Side chain choices in a minibinder against an Actinomycetota protein

How does a binder cover exposed nonpolar side chains while also satisfying the backbone groups and charges around them? That is the problem posed by this site on an unannotated protein from Actinomycetota, where aromatic rings and a glycine turn lie among several arginines. The binder is a helical miniprotein of 89 residues. Every structure and binding effect described here is a computational prediction, not a measurement.

Target sequence: MDDNGYLAITDRIKDMFIVGGFNAYPAEIENALLTHPSVAQVAVVGQPDDRLGEVGHAFVVLRTEQTVSEQELIEWSRQCMANYKVPRHVTFVDLLPLNASGKVLKYELRARTLG

Starting binder sequence: SSYIEKMAKYADEIFKSPEEYLQGFAEQFQLPYAKRRIKKELKNSKKKELKKILKRFEKLKEFFKKQGVKDFKAIENMIKLLKEEIKKQ

Predicted structure:
Amino acid sequence: MDDNGYLAITDRIKDMFIVGGFNAYPAEIENALLTHPSVAQVAVVGQPDDRLGEVGHAFVVLRTEQTVSEQELIEWSRQCMANYKVPRHVTFVDLLPLNASGKVLKYELRARTLG
Amino acid sequence: SSYIEKMAKYADEIFKSPEEYLQGFAEQFQLPYAKRRIKKELKNSKKKELKKILKRFEKLKEFFKKQGVKDFKAIENMIKLLKEEIKKQ
Repeated sequence: MDDNGYLAITDRIKDMFIVGGFNAYPAEIENALLTHPSVAQVAVVGQPDDRLGEVGHAFVVLRTEQTVSEQELIEWSRQCMANYKVPRHVTFVDLLPLNASGKVLKYELRARTLG
Repeated sequence: SSYIEKMAKYADEIFKSPEEYLQGFAEQFQLPYAKRRIKKELKNSKKKELKKILKRFEKLKEFFKKQGVKDFKAIENMIKLLKEEIKKQ
């Protein structure tokens, strides 16, 4: 595997979070959420939780003129992924923070969950 | 609680069914980093804590048997790892 492949694997490991002892990988959860007809963009981060250690927090950009509530998106997610992967929090945003290469700046999103 | 203890302690809260739990548990050993994290935590745990975790997994296995589950190999593999680590200490 070339250096780019190694770096990609390392980045996924740094983004993972642990829900009740189970490793969750944001890319997998994000890909599932992107199948929702109202979702244009999404980024998932781990957020501290007193009982489970961490839970998922999804930051979602909706498609133009689409609406869905936090509760509706969470319930939809329960139908398409194992329950530990289901985000327990959803925040709707106008845009995701990106770096120059177009990748989401997840450290900024994680900071928002600590407030 | 350790991450491994949480896997048994909160199983019914974070999964909809025994089948979902067992599938998710087995998948953890196929995921990057997850297997290494589990083994490292077991090696870093004291014998008393390991015995507590073992008891929780044995109770979970018995609960799944009562629910009619036929295949709990993933839980049995974890029980084996716990027993091996306890024996080393």

Each variant makes one binder mutation in the running best, initially the starting design, and is compared with it.

What's the binding verdict on Phe15→Glu?

Prediction: Unfavorable, with much weaker binding. Phe15, in the loop after the binder's first helix, rests against the target's Phe22 and Tyr84. With glutamate there, no reliable bound arrangement emerges. A carboxylate is costly to strip of water and is probably a poor substitute for a ring among rings. Phe15 stays.

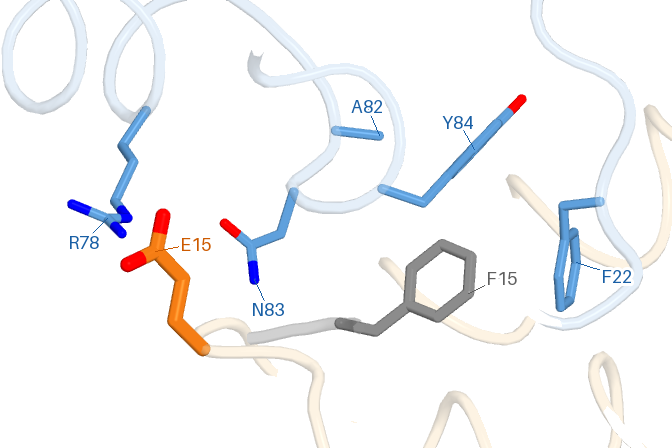
Phe15→Glu is laid onto the earlier design's pose, with the old side chain gray, the new one orange and target residues, including Phe22 and Tyr84, blue. Throughout, dashed lines are the polar contacts of just the one model drawn; the description keeps to bonds found in a majority of the models.

True or false: would the Ala34→Tyr variant outperform the running best?

Prediction: False, the two would tie. Ala34, in the binder's third helix, touches target Asn23. Tyrosine keeps that contact and adds a hydrogen bond to the backbone of target Gly21. Elsewhere, binder Glu13 gains a backbone hydrogen bond to target Asn83, while binder Gln28 loses its bond to target Tyr84. These changes may cancel, and alanine is retained.

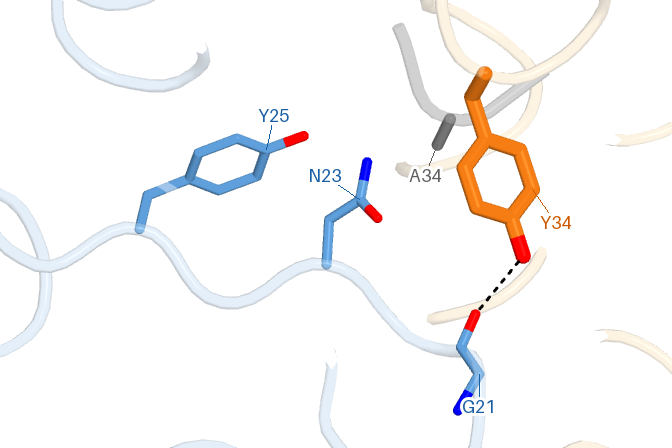
Ala34→Tyr is shown with target Gly21, Asn23 and Tyr25.

Suppose someone swaps in Ile14→Leu. Would that be an upgrade for binding?

Prediction: Yes, an upgrade. At the end of the binder's first helix, Ile14 contacts target Gly20, Phe22, Leu52 and Tyr84. Leucine trades Leu52 for target Val19 and keeps the rest, including a backbone hydrogen bond with Tyr84. Binder Glu13 also gains a salt bridge to target Arg88 and binder Phe15 reaches target Ala82, although binder Glu20 loses its bond to the backbone of target Asn83. Moving the branch one carbon outward seems to improve the fit at the same size. Leu14 is carried forward.

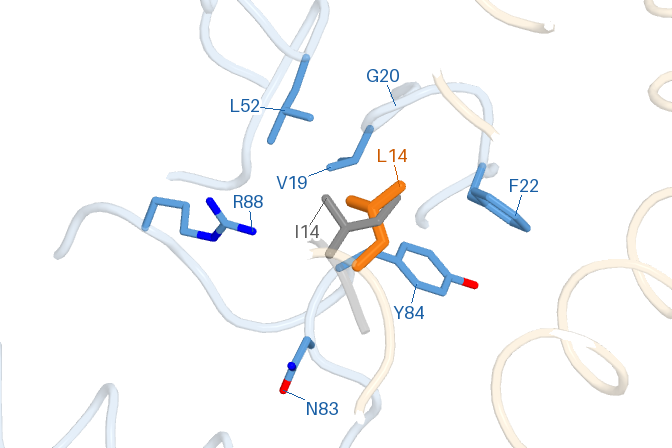
Ile14→Leu is shown with target residues including Val19, Phe22, Leu52 and Tyr84.

Which tag fits the Leu14→Gly variant: better, worse or tie?

Prediction: Worse, by a wide margin. Glycine removes the side chain that lies against target Val19, Gly20, Phe22 and Tyr84, and the binder can no longer be placed with confidence. Lost nonpolar packing is a likely cause, and glycine may also loosen the helix. Leucine remains.

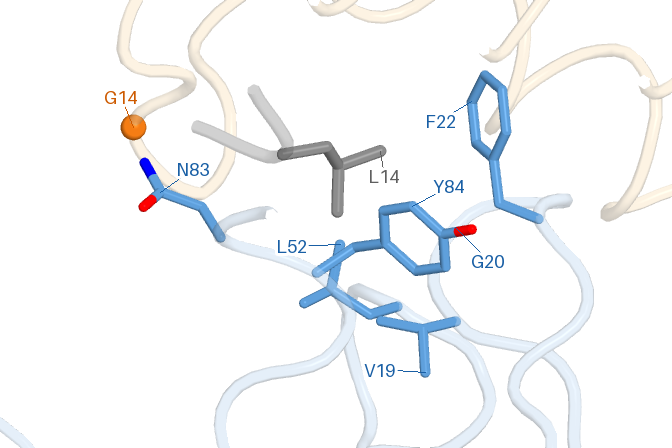
Leu14→Gly is laid onto the earlier design's pose beside target Val19, Gly20, Phe22 and Tyr84.

How does predicted affinity change with Tyr10→Asn?

Prediction: It falls sharply. Tyr10, on the binder's first helix, lies against Arg51 and Leu52 in a target loop. A broad ring can cover both an arginine and a leucine, which the short, polar asparagine probably cannot do. The variant's placement is too uncertain to assign new contacts, and Tyr10 is kept.

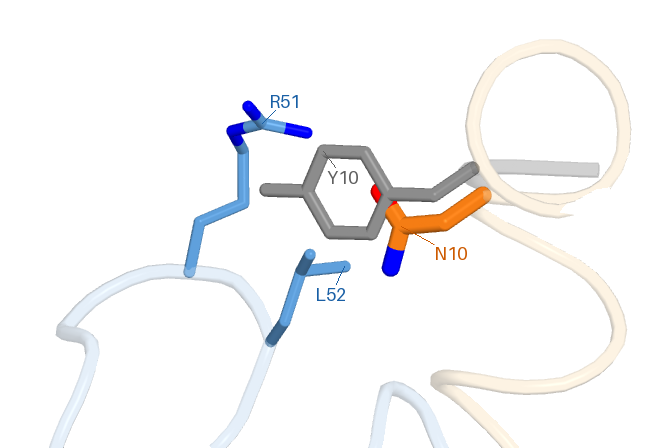
Tyr10→Asn is shown with target Arg51 and Leu52.

Does Phe15→Gln reduce how well the binder holds onto the target?

Prediction: Yes, the hold is greatly reduced. In the running best, the ring meets target Phe22, Ala82 and Tyr84, whereas the glutamine variant yields no trustworthy complex. Since neutral glutamine and charged glutamate both fare badly, losing the large nonpolar ring is a likelier explanation than charge alone. Phe15 stays.

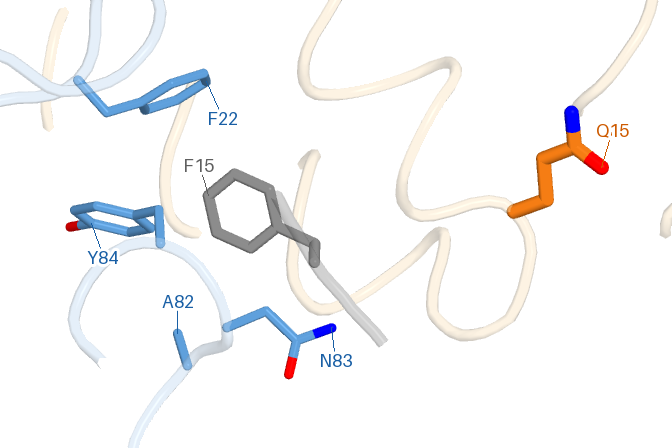
Phe15→Gln is shown with target Phe22, Ala82, Asn83 and Tyr84.

What's the binding verdict on Glu13→Val?

Prediction: Indifferent, with no real change. Glu13, on the binder's first helix, forms salt bridges with target Arg51 and Arg88. Valine only grazes those arginines and target Leu52 and Asn83. The bridges may bring little net benefit, because pairing charges also costs them some hydration. The running best keeps glutamate.

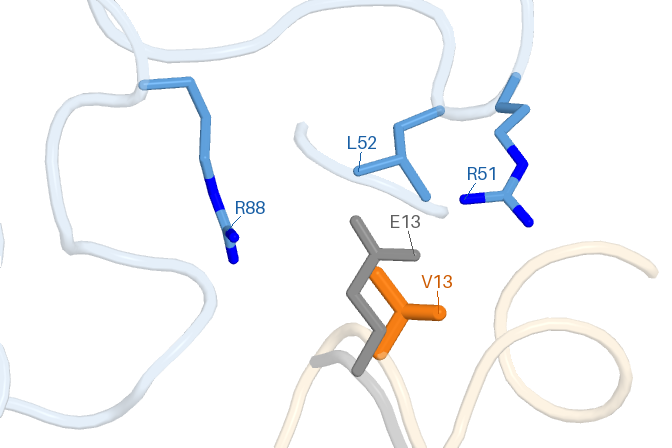
Glu13→Val is shown with target Arg51, Leu52 and Arg88.

True or false: would the Tyr3→Gln variant outperform the running best?

Prediction: True, it would. Near the start of the binder's first helix, Tyr3 leans on target Gly21. Glutamine keeps that contact, touches target Ile18 and forms a hydrogen bond to the Gly21 backbone. Glycine leaves its backbone accessible, so a flexible amide plausibly suits this turn better than a bulky ring does. Gln3 joins Leu14 in the running best.

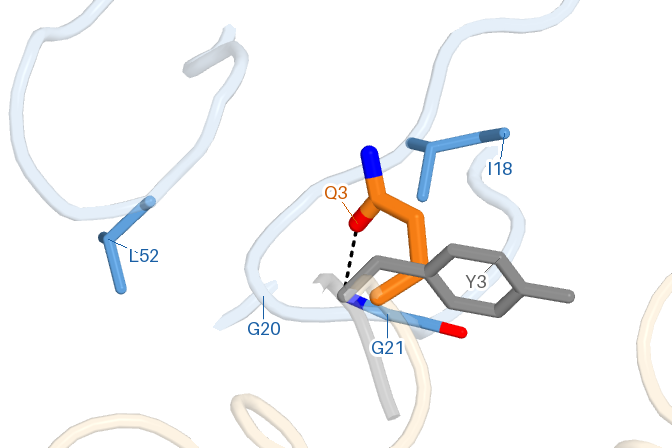
Tyr3→Gln is shown with target Ile18, Gly20, Gly21 and Leu52.

Suppose someone swaps in Leu14→Val. Would that be an upgrade?

Prediction: No, a large downgrade. Valine keeps the backbone bond to target Tyr84, but its packing shifts to target Leu52, away from Val19, Gly20, Phe22 and Tyr84. The backbone bond that Leu14 now makes with target Asn83 disappears too, as does the bridge from binder Glu13 to target Arg88. Taken with isoleucine and glycine, this suggests that the position depends on leucine's reach and shape as well as its nonpolar character. Leu14 is retained.

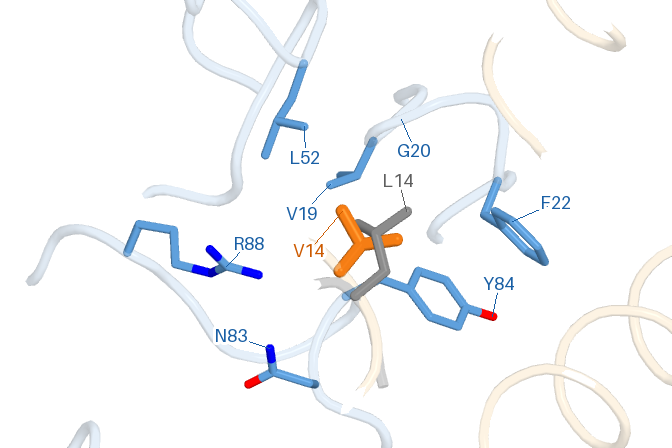
Leu14→Val is shown with target residues including Val19, Phe22, Leu52 and Tyr84.

Which tag fits the Lys16→Asn variant: better, worse or tie?

Prediction: Worse, and greatly so. From the loop after the binder's first helix, Lys16 lies along target Arg78 and Asn83 and donates hydrogen bonds to the backbone of target Arg78 and Met81. Asparagine, apparently too short for those bonds, merely brushes Asn83. Among other shifts, binder Leu14 loses its backbone bond with Asn83, and binder Glu27 comes near the like charge of target Glu28. Lysine stays.

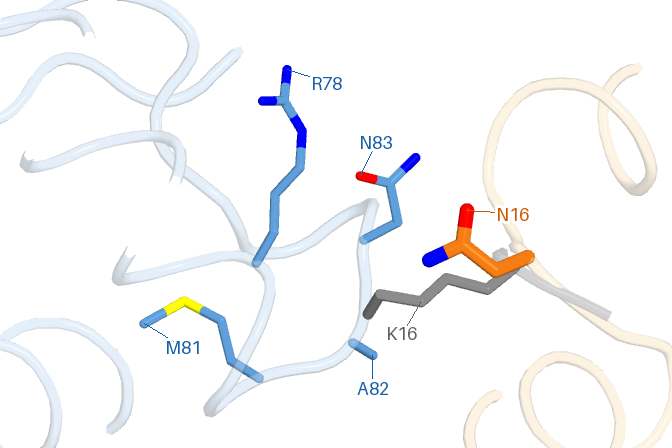
Lys16→Asn is shown with target Arg78, Met81, Ala82 and Asn83.

How does predicted affinity change with Lys16→Leu?

Prediction: It falls steeply. Leucine preserves packing against target Asn83, but its side chain cannot bond to the backbone of target Arg78 or Met81. The drop comes despite a new salt bridge from binder Glu27 to target Lys85. Both replacements point to the value of lysine's long reach and terminal amine, although both also disturb neighboring contacts. Lys16 is kept.

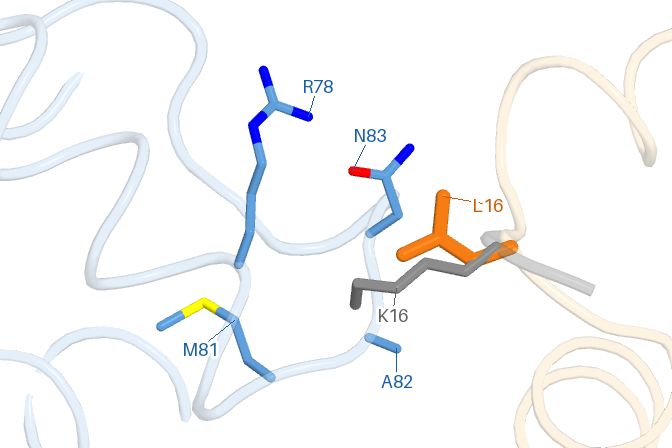
Lys16→Leu is shown with target Arg78, Met81, Ala82 and Asn83.

Does Glu13→Thr reduce the binder's hold on the target?

Prediction: Yes, the hold is reduced. The salt bridges to target Arg51 and Arg88 give way to a hydrogen bond with Arg51, and binder Leu14 loses its backbone bond to target Asn83. Valine gives up the same bridges without penalty in an earlier running best, so their loss is an incomplete explanation. The backbone change may contribute. Glu13 remains.

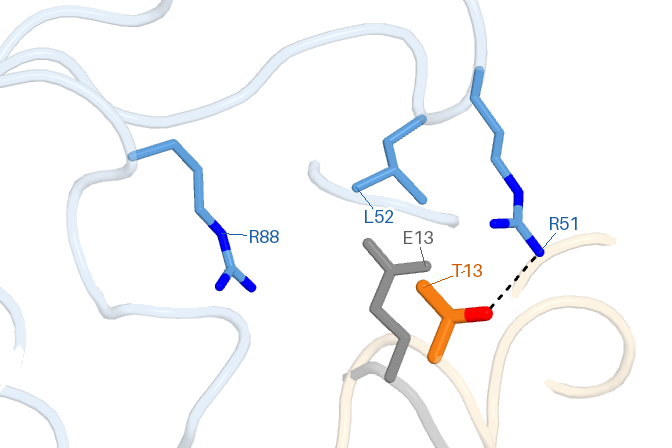
Glu13→Thr is shown with target Arg51, Leu52 and Arg88.

What's the binding verdict on Tyr33→Ile?

Prediction: Unfavorable, with far weaker binding. At this position in the binder's third helix, both side chains touch target Ile13, so the direct contact does not explain the result. One helical turn away, however, binder Arg37 loses its hydrogen bonds to target Asn23 and the backbone of target Gly21. Isoleucine may alter how the helix sits. The mutation is not carried forward.

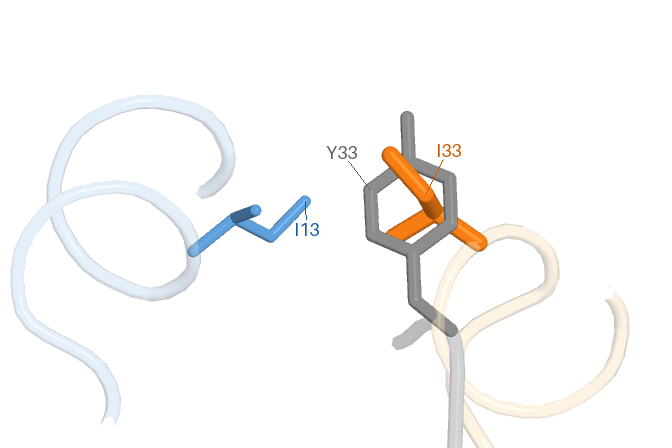
Tyr33→Ile is shown with target Ile13.

True or false: would the Lys6→Tyr variant outperform the running best?

Prediction: False, it would badly underperform. Lys6, on the binder's first helix, contacts target Gly20 and Leu52, while tyrosine keeps only Gly20. Binder Leu14 also loses its packing against target Phe22 and its backbone bond to target Asn83, and binder Glu13 parts from target Arg88. New polar contacts elsewhere do not compensate. The rigid ring may nudge the helix out of place, and Lys6 stays.

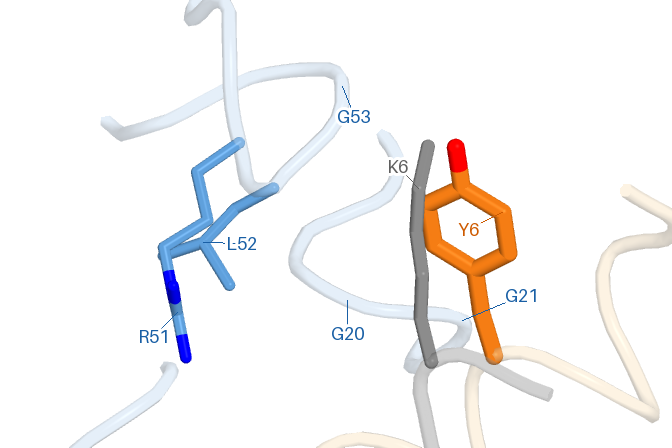
Lys6→Tyr is shown with target Gly20, Gly21, Arg51, Leu52 and Gly53.

Suppose someone swaps in Gln3→Phe. Would that be an upgrade?

Prediction: No, a downgrade. Phenylalanine still touches target Gly21 but gives up the hydrogen bond to its backbone and the contact with target Ile18. Binder Lys6 also loses touch with target Leu52. Both aromatic residues tried here trail glutamine, which supports the idea that bonding to the turn matters. Gln3 is retained.

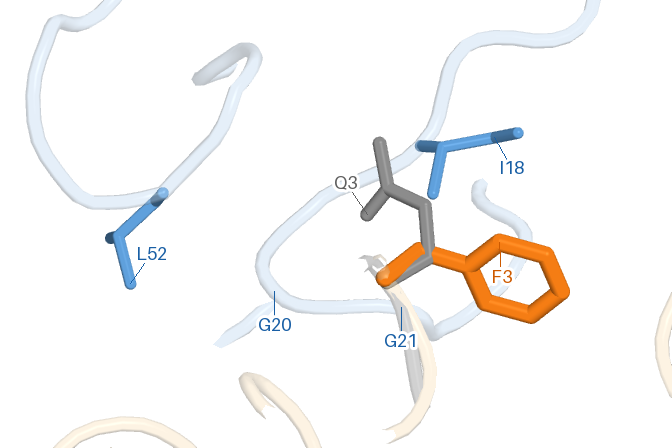
Gln3→Phe is shown with target Ile18, Gly20, Gly21 and Leu52.

Which tag fits the Tyr33→Glu variant: better, worse or tie?

Prediction: Better. Glutamate keeps tyrosine's contact with target Ile13, adds a salt bridge to target Arg12, and both packs against and hydrogen bonds to target Tyr25. Unlike isoleucine, it leaves the bonds of binder Arg37 intact. A carboxylate appears to suit this patch because a positive charge and a hydroxyl donor are both within reach. Glu33 is carried forward.

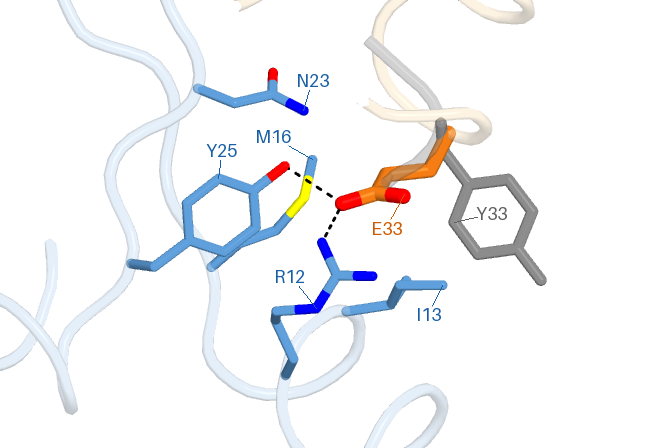
Tyr33→Glu is shown with target Arg12, Ile13, Met16, Asn23 and Tyr25.

The best design overall combines Tyr3→Gln, Ile14→Leu and Tyr33→Glu. It is predicted to bind far better than the starting design, and its interface is modelled with confidence.

Final binder sequence: SSQIEKMAKYADELFKSPEEYLQGFAEQFQLPEAKRRIKKELKNSKKKELKKILKRFEKLKEFFKKQGVKDFKAIENMIKLLKEEIKKQ

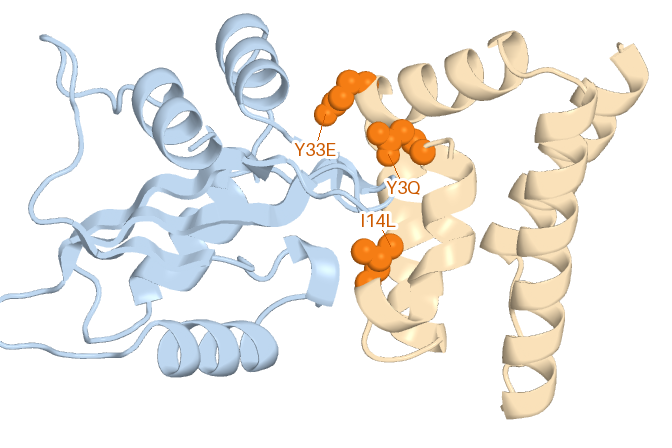
The whole final complex is shown with the target pale blue, the binder pale orange and the side chains that differ from the start as orange spheres.

For this target, the predictions favor a closely fitted nonpolar center. The binder's Leu14 and Phe15 cover target Phe22 and Tyr84, while the ring of binder Tyr10 covers target Arg51 and Leu52. Binder Met7, Tyr21, Phe25 and Gln28 also surround target Phe22, though no variant tests them.

Around that center, the predictions favor flexible polar side chains that reach particular partners. Binder Gln3 bonds to the backbone of target Gly21, binder Lys6 lies against target Gly20 and Leu52, binder Lys16 reaches the backbone of target Arg78 and Met81, and binder Glu33 pairs with target Arg12 and Tyr25. The hydrogen bonds of binder Arg37 also appear worth preserving. There is some latitude at binder position 34, where tyrosine ties with alanine, and at 13, where valine ties with glutamate although threonine falls behind.

The binder choices that the predictions disfavor are polar replacements for the rings at 10 and 15, smaller side chains at 14, shorter uncharged ones at 16, aromatic rings at 3 and 6, and isoleucine at 33.